# Side-chain swaps in an antibody Fv against a DUF3224 protein

The target was the DUF3224 domain-containing protein of Pseudoteredinibacter isoporae.

Target sequence: MALTINAQVQVQQWDEHEYMEGTNIHKQSQADIKQRYSGDLEGSSELRYLMSYPDETQAKFVGFEHVSGDWQGKPFGLVLEHHGEFKNGVASSQFEVLSASGAFAHHLGHGRFAAGKGGSFSFELELEER

Starting Fv, numbered sequentially along each chain: VH: EVKLQESGAELVKPGASVKLSCKASGYTYTNNSIDWVKQRPGQGLEWIGNIWHVNGFTNYNEKFKNKATLTVDTSSSTAYMQLSSLTSDDSAVYYCARYVLEETDDTWVEYIFWGQGTSVTVSS VL: DIVMTQSQKFMSTSVGDRVSITCKASQNILFTISWYQQKPGKSPKPLIYWDDTRFTGVPDRFTGSRSGTDFTLTISNVQSEDLADYFCEQESFFSTTFGAGTKLELK

The predicted pose of the binder on its target:
Amino acid sequence: MALTINAQVQVQQWDEHEYMEGTNIHKQSQADIKQRYSGDLEGSSELRYLMSYPDETQAKFVGFEHVSGDWQGKPFGLVLEHHGEFKNGVASSQFEVLSASGAFAHHLGHGRFAAGKGGSFSFELELEER
Amino acid sequence: EVKLQESGAELVKPGASVKLSCKASGYTYTNNSIDWVKQRPGQGLEWIGNIWHVNGFTNYNEKFKNKATLTVDTSSSTAYMQLSSLTSDDSAVYYCARYVLEETDDTWVEYIFWGQGTSVTVSS
Amino acid sequence: DIVMTQSQKFMSTSVGDRVSITCKASQNILFTISWYQQKPGKSPKPLIYWDDTRFTGVPDRFTGSRSGTDFTLTISNVQSEDLADYFCEQESFFSTTFGAGTKLELK
């Protein structure tokens, strides 16, 4: 049986550092990000993305997000693996649940997000029992 | 068609508060932001802050953090801005704007809808 | 904080001309900019988002472009109804910044 989780996410901190120099085509950076969740999930997350910029307005990113908080009053933890892009002013990701704890300990899942302007976006997660 | 209806003009005394409203009608998106923008006569646009309709998350311009309070009533599709401790510097037109990012097929389209503005005049 | 500078407060033109309105960011930005048109007593009208994408219904004589921190709105074949104020806008995760505006006037 599928469980659909809908939440709103707010970026609270974005700390990005270039880590490769000497290339004339691609900027490479690491972003450390903190976020707040509300809605079906009440909590926070910390993310690390590796970013690759083919030009000034586009990026590809991969990374891991550690989410913790409460669902229906029950504690949970999630580790999400993101594969995403920033293109045409939109950051989007397809992600998989790598591990889960608490309320979601026996679930597998995947989800996505798409973020336009601001630091706030919708988050959709589909969970299934193992 | 989305329409934004802002509340009517306000004439208020210094030191008072005022609460402006911005109601969406027509097709309404559940996940969108409402931005508030100030424009003094003959001046440019100044961003006050935004609020996300579904959960009330806010971001404020630091200049307005102690001046404006943004709220939403999701059941009526109405956003509110309260301006406190009014002075003559607060006399301006205040716009609301609703931002939407919509996914169509395999792409995204951005929409932004502006209200007609609310004039606030602080008597001196 | 990012400052968006429109160095020309006024520009004079004639119907049929091609004009370019510029906006400069104080530093490189990851995010894109938007352009708005505003006539006296009216709310802003959206023209361009994502640096160069027209909002629905905007005539194709309006084009946007970007080179580094320099952003340009170009109006080809200026019409009398294009005489207005033009603002650039940049949004970060935490704030939005408008340029001060450029007024396009008839010679």

All structures and binding changes described here were computational predictions, not experimental observations.

## Candidate 1

For VL F93H, predicted affinity was essentially unaltered, and the starting design remained the baseline. In CDR-L3, phenylalanine had touched target V11, W14 and G119, whereas histidine kept only W14. VL R66 also lost its salt bridge to target E56. A smaller, more polar ring apparently sufficed here.

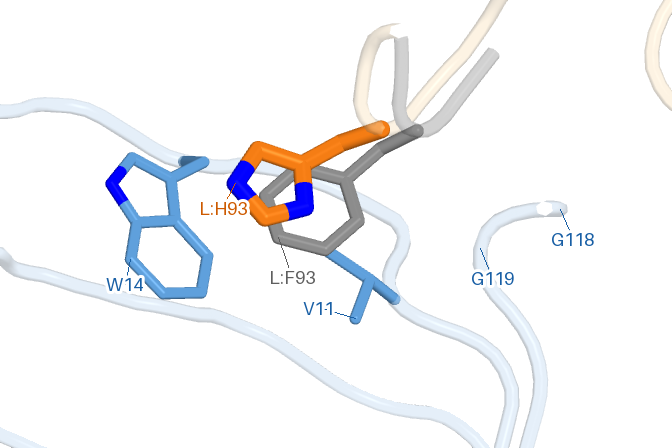
VL F93H near target V11, W14 and G119, with the old side chain gray, the new one orange and target residues blue. In every panel, a dashed line is a polar contact in that particular model; the discussion ignores those that don't recur across predictions.

## Candidate 2

Carrying VL L30D, the binder was predicted to bind worse than the baseline. The CDR-L1 leucine had rested against target Y53 and F86, while aspartate only grazed K27 and Y53. A short, charged side chain probably suited this aromatic patch poorly.

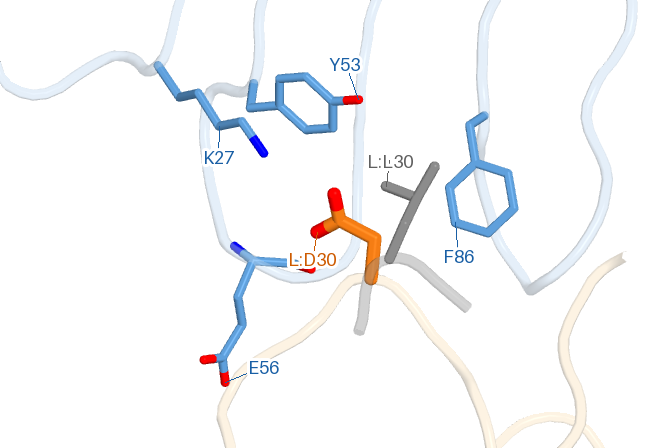
VL L30D with target K27, Y53, E56 and F86.

## Candidate 3

The VL F31Y/F93Q variant was a weaker binder than the baseline in the model. Tyrosine preserved the CDR-L1 contact with target F86. Glutamine kept W14 and formed a backbone hydrogen bond with G119, but lost V11. Since histidine had shed V11 harmlessly, that loss alone seemed an insufficient explanation.

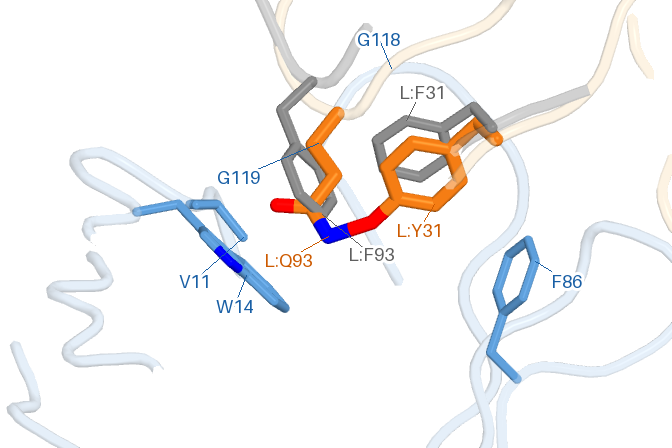
VL F31Y and F93Q with target V11, W14, F86 and G119.

## Candidate 4

With VL D51E and E91D, the Fv was expected to bind about as tightly as the baseline. The CDR-L2 swap removed a marginal contact with target T57. In CDR-L3, the shorter aspartate retained the salt bridge to target K117 but lost the hydrogen bond to the G118 backbone, suggesting that bond was dispensable.

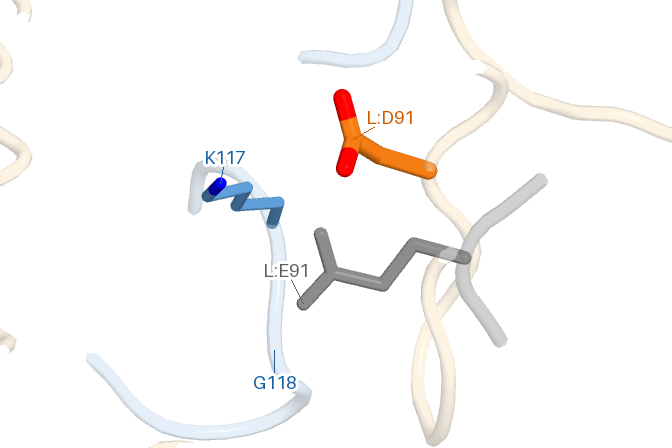
VL E91D with target K117 and G118.

## Candidate 5

For VL L30I with W50N, computed affinity was compromised. Isoleucine left target F86 and only brushed W14, E16 and Y53. Asparagine hydrogen-bonded to the target backbone at N88 and G89 but lacked tryptophan's broad coverage of N88 through V90, and VL E91 lost its K117 salt bridge. Reduced nonpolar contact at either position could have contributed.

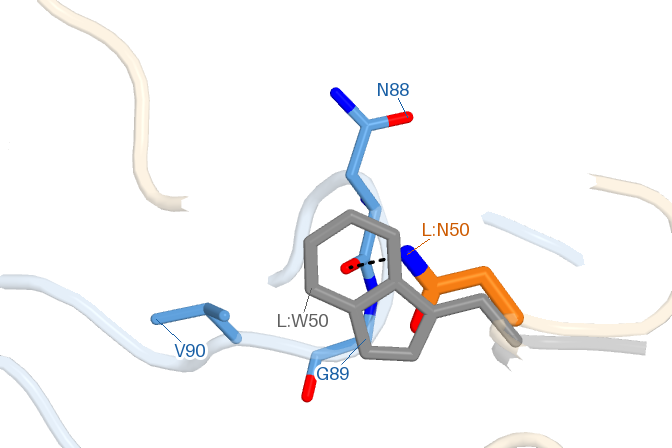
VL W50N with target N88, G89 and V90.

## Candidate 6

Carrying VH N55G, Y99R and L101I, the binder was predicted to bind far worse than the baseline. The original residues had engaged target Q8 and S38, K117, and V90, respectively. The variant could not be placed reliably, so repulsion between arginine and target K117 remained only a conjecture.

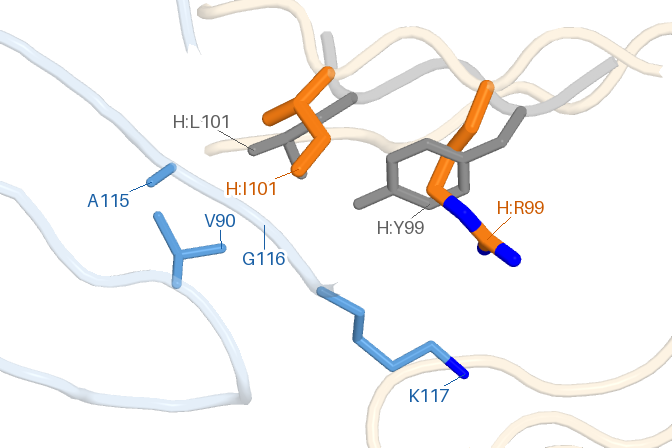
VH Y99R and L101I with target V90, A115, G116 and K117.

## Candidate 7

The VH N31Q/S33Y variant was predicted to be a stronger binder and became the baseline. In CDR-H1, glutamine gave up faint contacts with target Q8, F121 and S122. Tyrosine reached target K117 and G118, where serine had made no steady contact. Its ring plausibly covered exposed loop surface, although neither swap was tested alone.

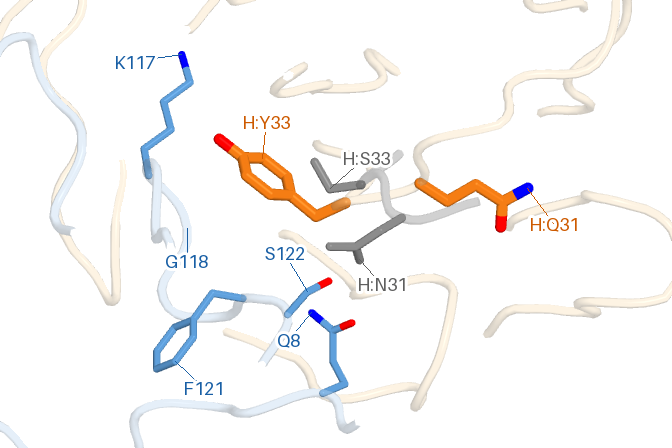
VH N31Q and S33Y with target Q8, K117, G118, F121 and S122.

## Candidate 8

With VH Y99F, VH E103L and VL I29P, modelled binding was far weaker than the baseline's. Phenylalanine stayed against target K117 but lacked the hydroxyl that had bonded to its backbone. Leucine abolished the CDR-H3 salt bridge to target R112. Proline, like isoleucine, made no steady contact, yet may have reshaped CDR-L1, since neighboring VL L30 moved from target Y53 and F86 to W14.

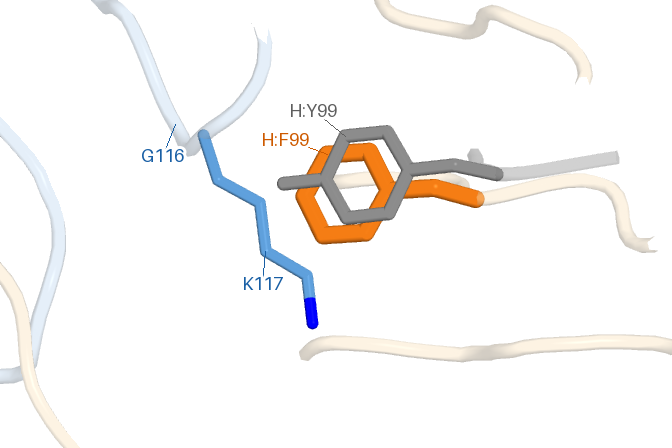
VH Y99F with target G116 and K117.

## Candidate 9

For VH W108I, predicted affinity was severely compromised. The CDR-H3 tryptophan had spanned target V90 and A114, whereas isoleucine reached only V90. VH W52 also lost contact with target G118. Hydrophobicity alone appeared insufficient, and the broad indole ring probably filled this site and may have braced the loop.

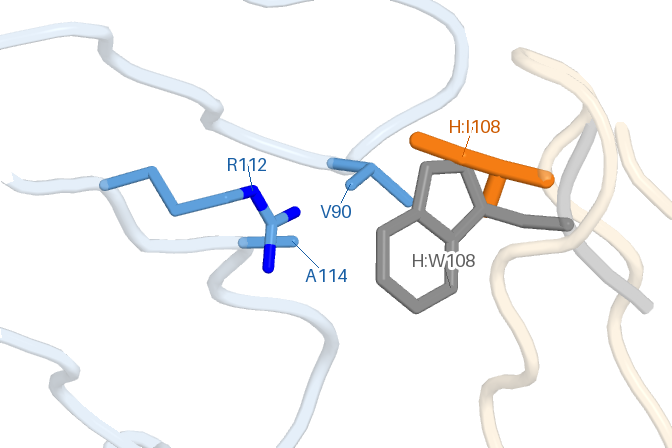
VH W108I with target V90, R112 and A114.

## Candidate 10

Carrying VH Y99V, the binder was expected to bind like the baseline, which was retained. Valine lost all steady contact with target K117, while the VH T58 backbone gained a hydrogen bond to target Q10. This tolerance suggested that the missing hydroxyl was not the main problem in candidate 8.

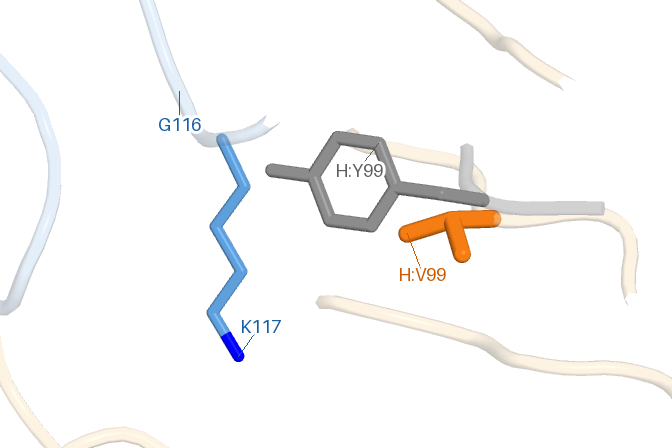
VH Y99V with target G116 and K117.

## Candidate 11

The VH N55S variant was a stronger binder in the model and replaced the baseline. Asparagine had by now only skimmed target Q8, S38 and S120, whereas serine settled against Q8. Nearby, VH F57 gained target V9 and the VH T58 backbone bonded to Q10. The smaller residue may have let CDR-H2 sit closer to this strand.

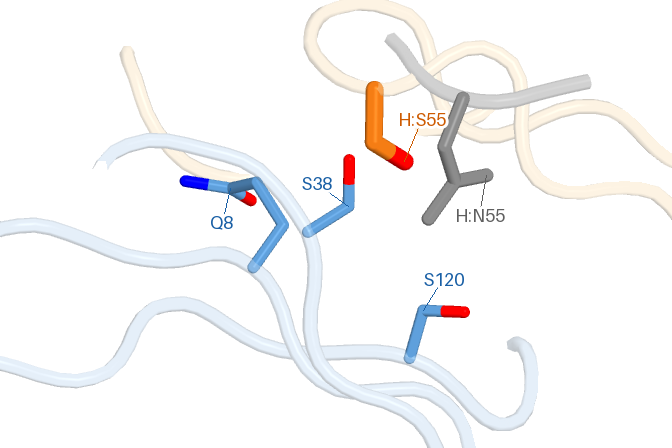
VH N55S with target Q8, S38 and S120.

## Candidate 12

With VH L101F, the Fv was predicted to bind less tightly than the baseline. Phenylalanine kept leucine's contact with target V90 and added A115 and G116. However, VH Y33 and N50 lost their interactions with target G118, and VH F57 lost V9. The extra bulk possibly displaced neighboring loops.

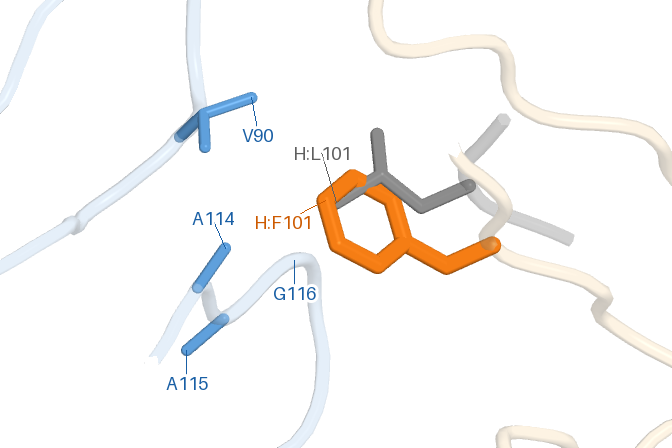
VH L101F with target V90, A114, A115 and G116.

## Candidate 13

For VL L30D, F93Q and F94D together, computed affinity fell sharply, and no dependable binding geometry emerged. The replaced residues had contacted target Y53, V11 and W14, and V11 through Q13, respectively. Making all of them polar probably removed too much hydrophobic surface, consistent with the earlier cost of L30D alone.

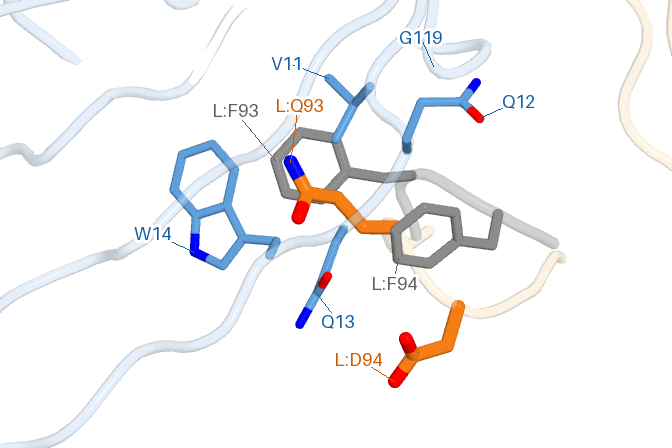
VL F93Q and F94D, laid onto the earlier design's pose, with target V11, Q12, Q13, W14 and G119.

## Candidate 14

Carrying VL I33V, S34D and E91T, the binder was predicted to bind better and became the baseline. Position 33 made no steady contact before or after. Aspartate turned serine's hydrogen bond with target K117 into a salt bridge, while threonine stayed against K117 but lost the bond to the G118 backbone. VL F31 gained target G116 and K117. Better charge placement around the lysine was a plausible cause, though no swap was isolated.

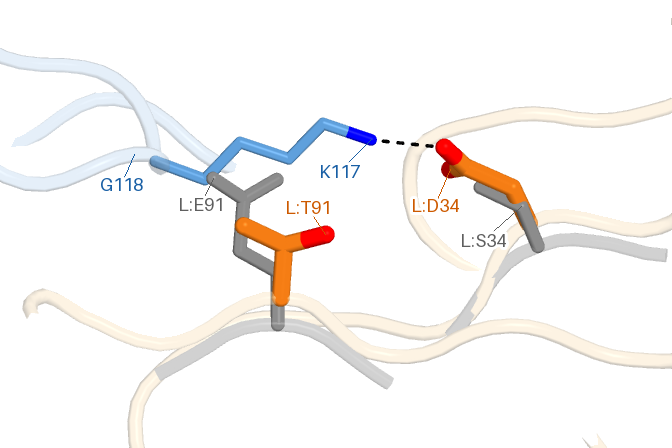
VL S34D and E91T with target K117 and G118.

## Candidate 15

The VH N50S variant was about equal to the baseline in predicted binding and was not kept. Serine lost asparagine's hydrogen bond to the target G118 backbone, and VH W52 and N59 lost theirs too. New contacts, from VH T30 to target S122 and VL L30 to Y53 and F86, may have compensated.

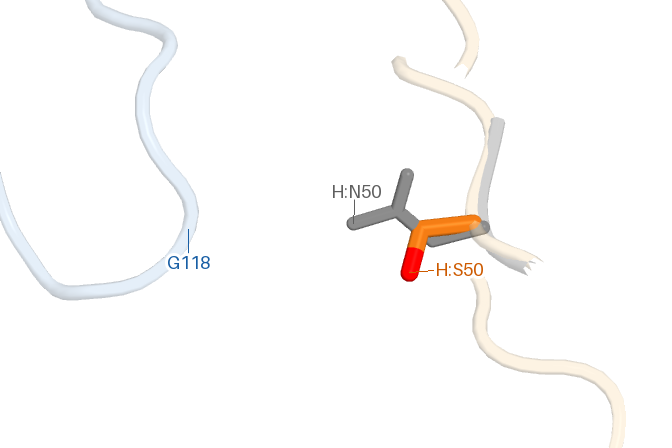
VH N50S with target G118.

## Candidate 16

With VL F93K and F94Y, the Fv was expected to bind less tightly than the baseline. Lysine kept target W14 and made a backbone hydrogen bond with G119 but lost V11. Tyrosine retained target V11 while losing Q12 and Q13. Either swap could have loosened the fit of CDR-L3.

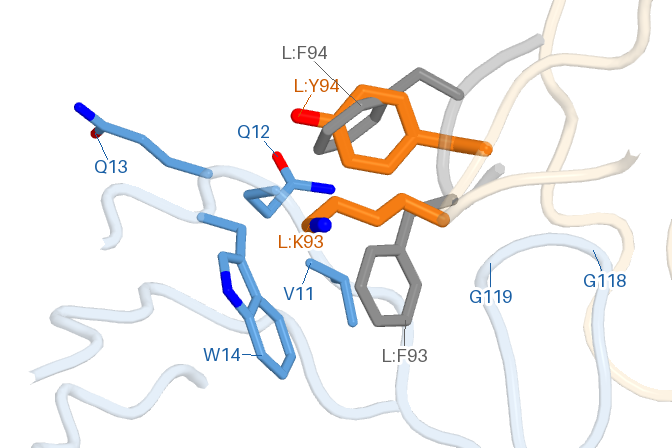
VL F93K and F94Y with target V11, Q12, Q13, W14 and G119.

## Final design and target preferences

Candidate 14 was the best overall, predicted to bind far better than the start, with a confidently modelled interface. It carried VH N31Q, S33Y and N55S, and VL I33V, S34D and E91T.

Final sequence: VH: EVKLQESGAELVKPGASVKLSCKASGYTYTQNYIDWVKQRPGQGLEWIGNIWHVSGFTNYNEKFKNKATLTVDTSSSTAYMQLSSLTSDDSAVYYCARYVLEETDDTWVEYIFWGQGTSVTVSS VL: DIVMTQSQKFMSTSVGDRVSITCKASQNILFTVDWYQQKPGKSPKPLIYWDDTRFTGVPDRFTGSRSGTDFTLTISNVQSEDLADYFCEQTSFFSTTFGAGTKLELK

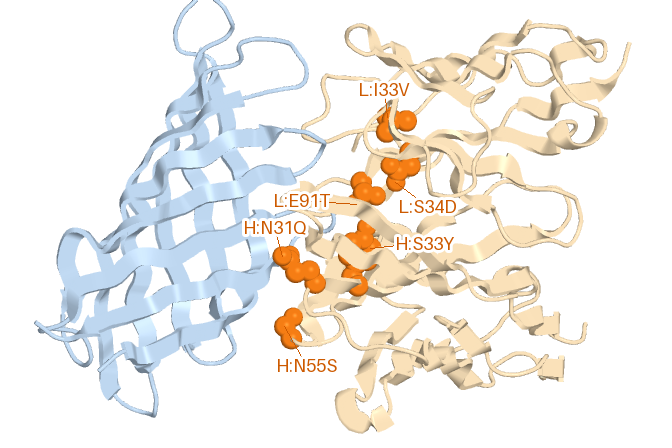
The whole final complex, with the target pale blue, the binder pale orange and side chains differing from the start as orange spheres.

The predictions favored surrounding target K117 with acidic residues (VH E110, VL D34 and E89) and aromatic rings (VH Y33, VL F31). Around target V90 and A114, they favored a large tryptophan at VH 108, with leucine rather than phenylalanine at VH 101. Beside target Q8, a small serine at VH 55 was preferred, and at VL 30, leucine outperformed aspartate.

Evidence from combined swaps, though less specific, supported keeping VL W50 over target N88 through V90, rings at VL 93 and 94 along V11 through W14, and VH E103 opposite R112. VH 50 and 99 tolerated smaller residues. The predictions argued mainly against shrinking VH W108, crowding VH 101, and placing charge on the light chain's hydrophobic contacts.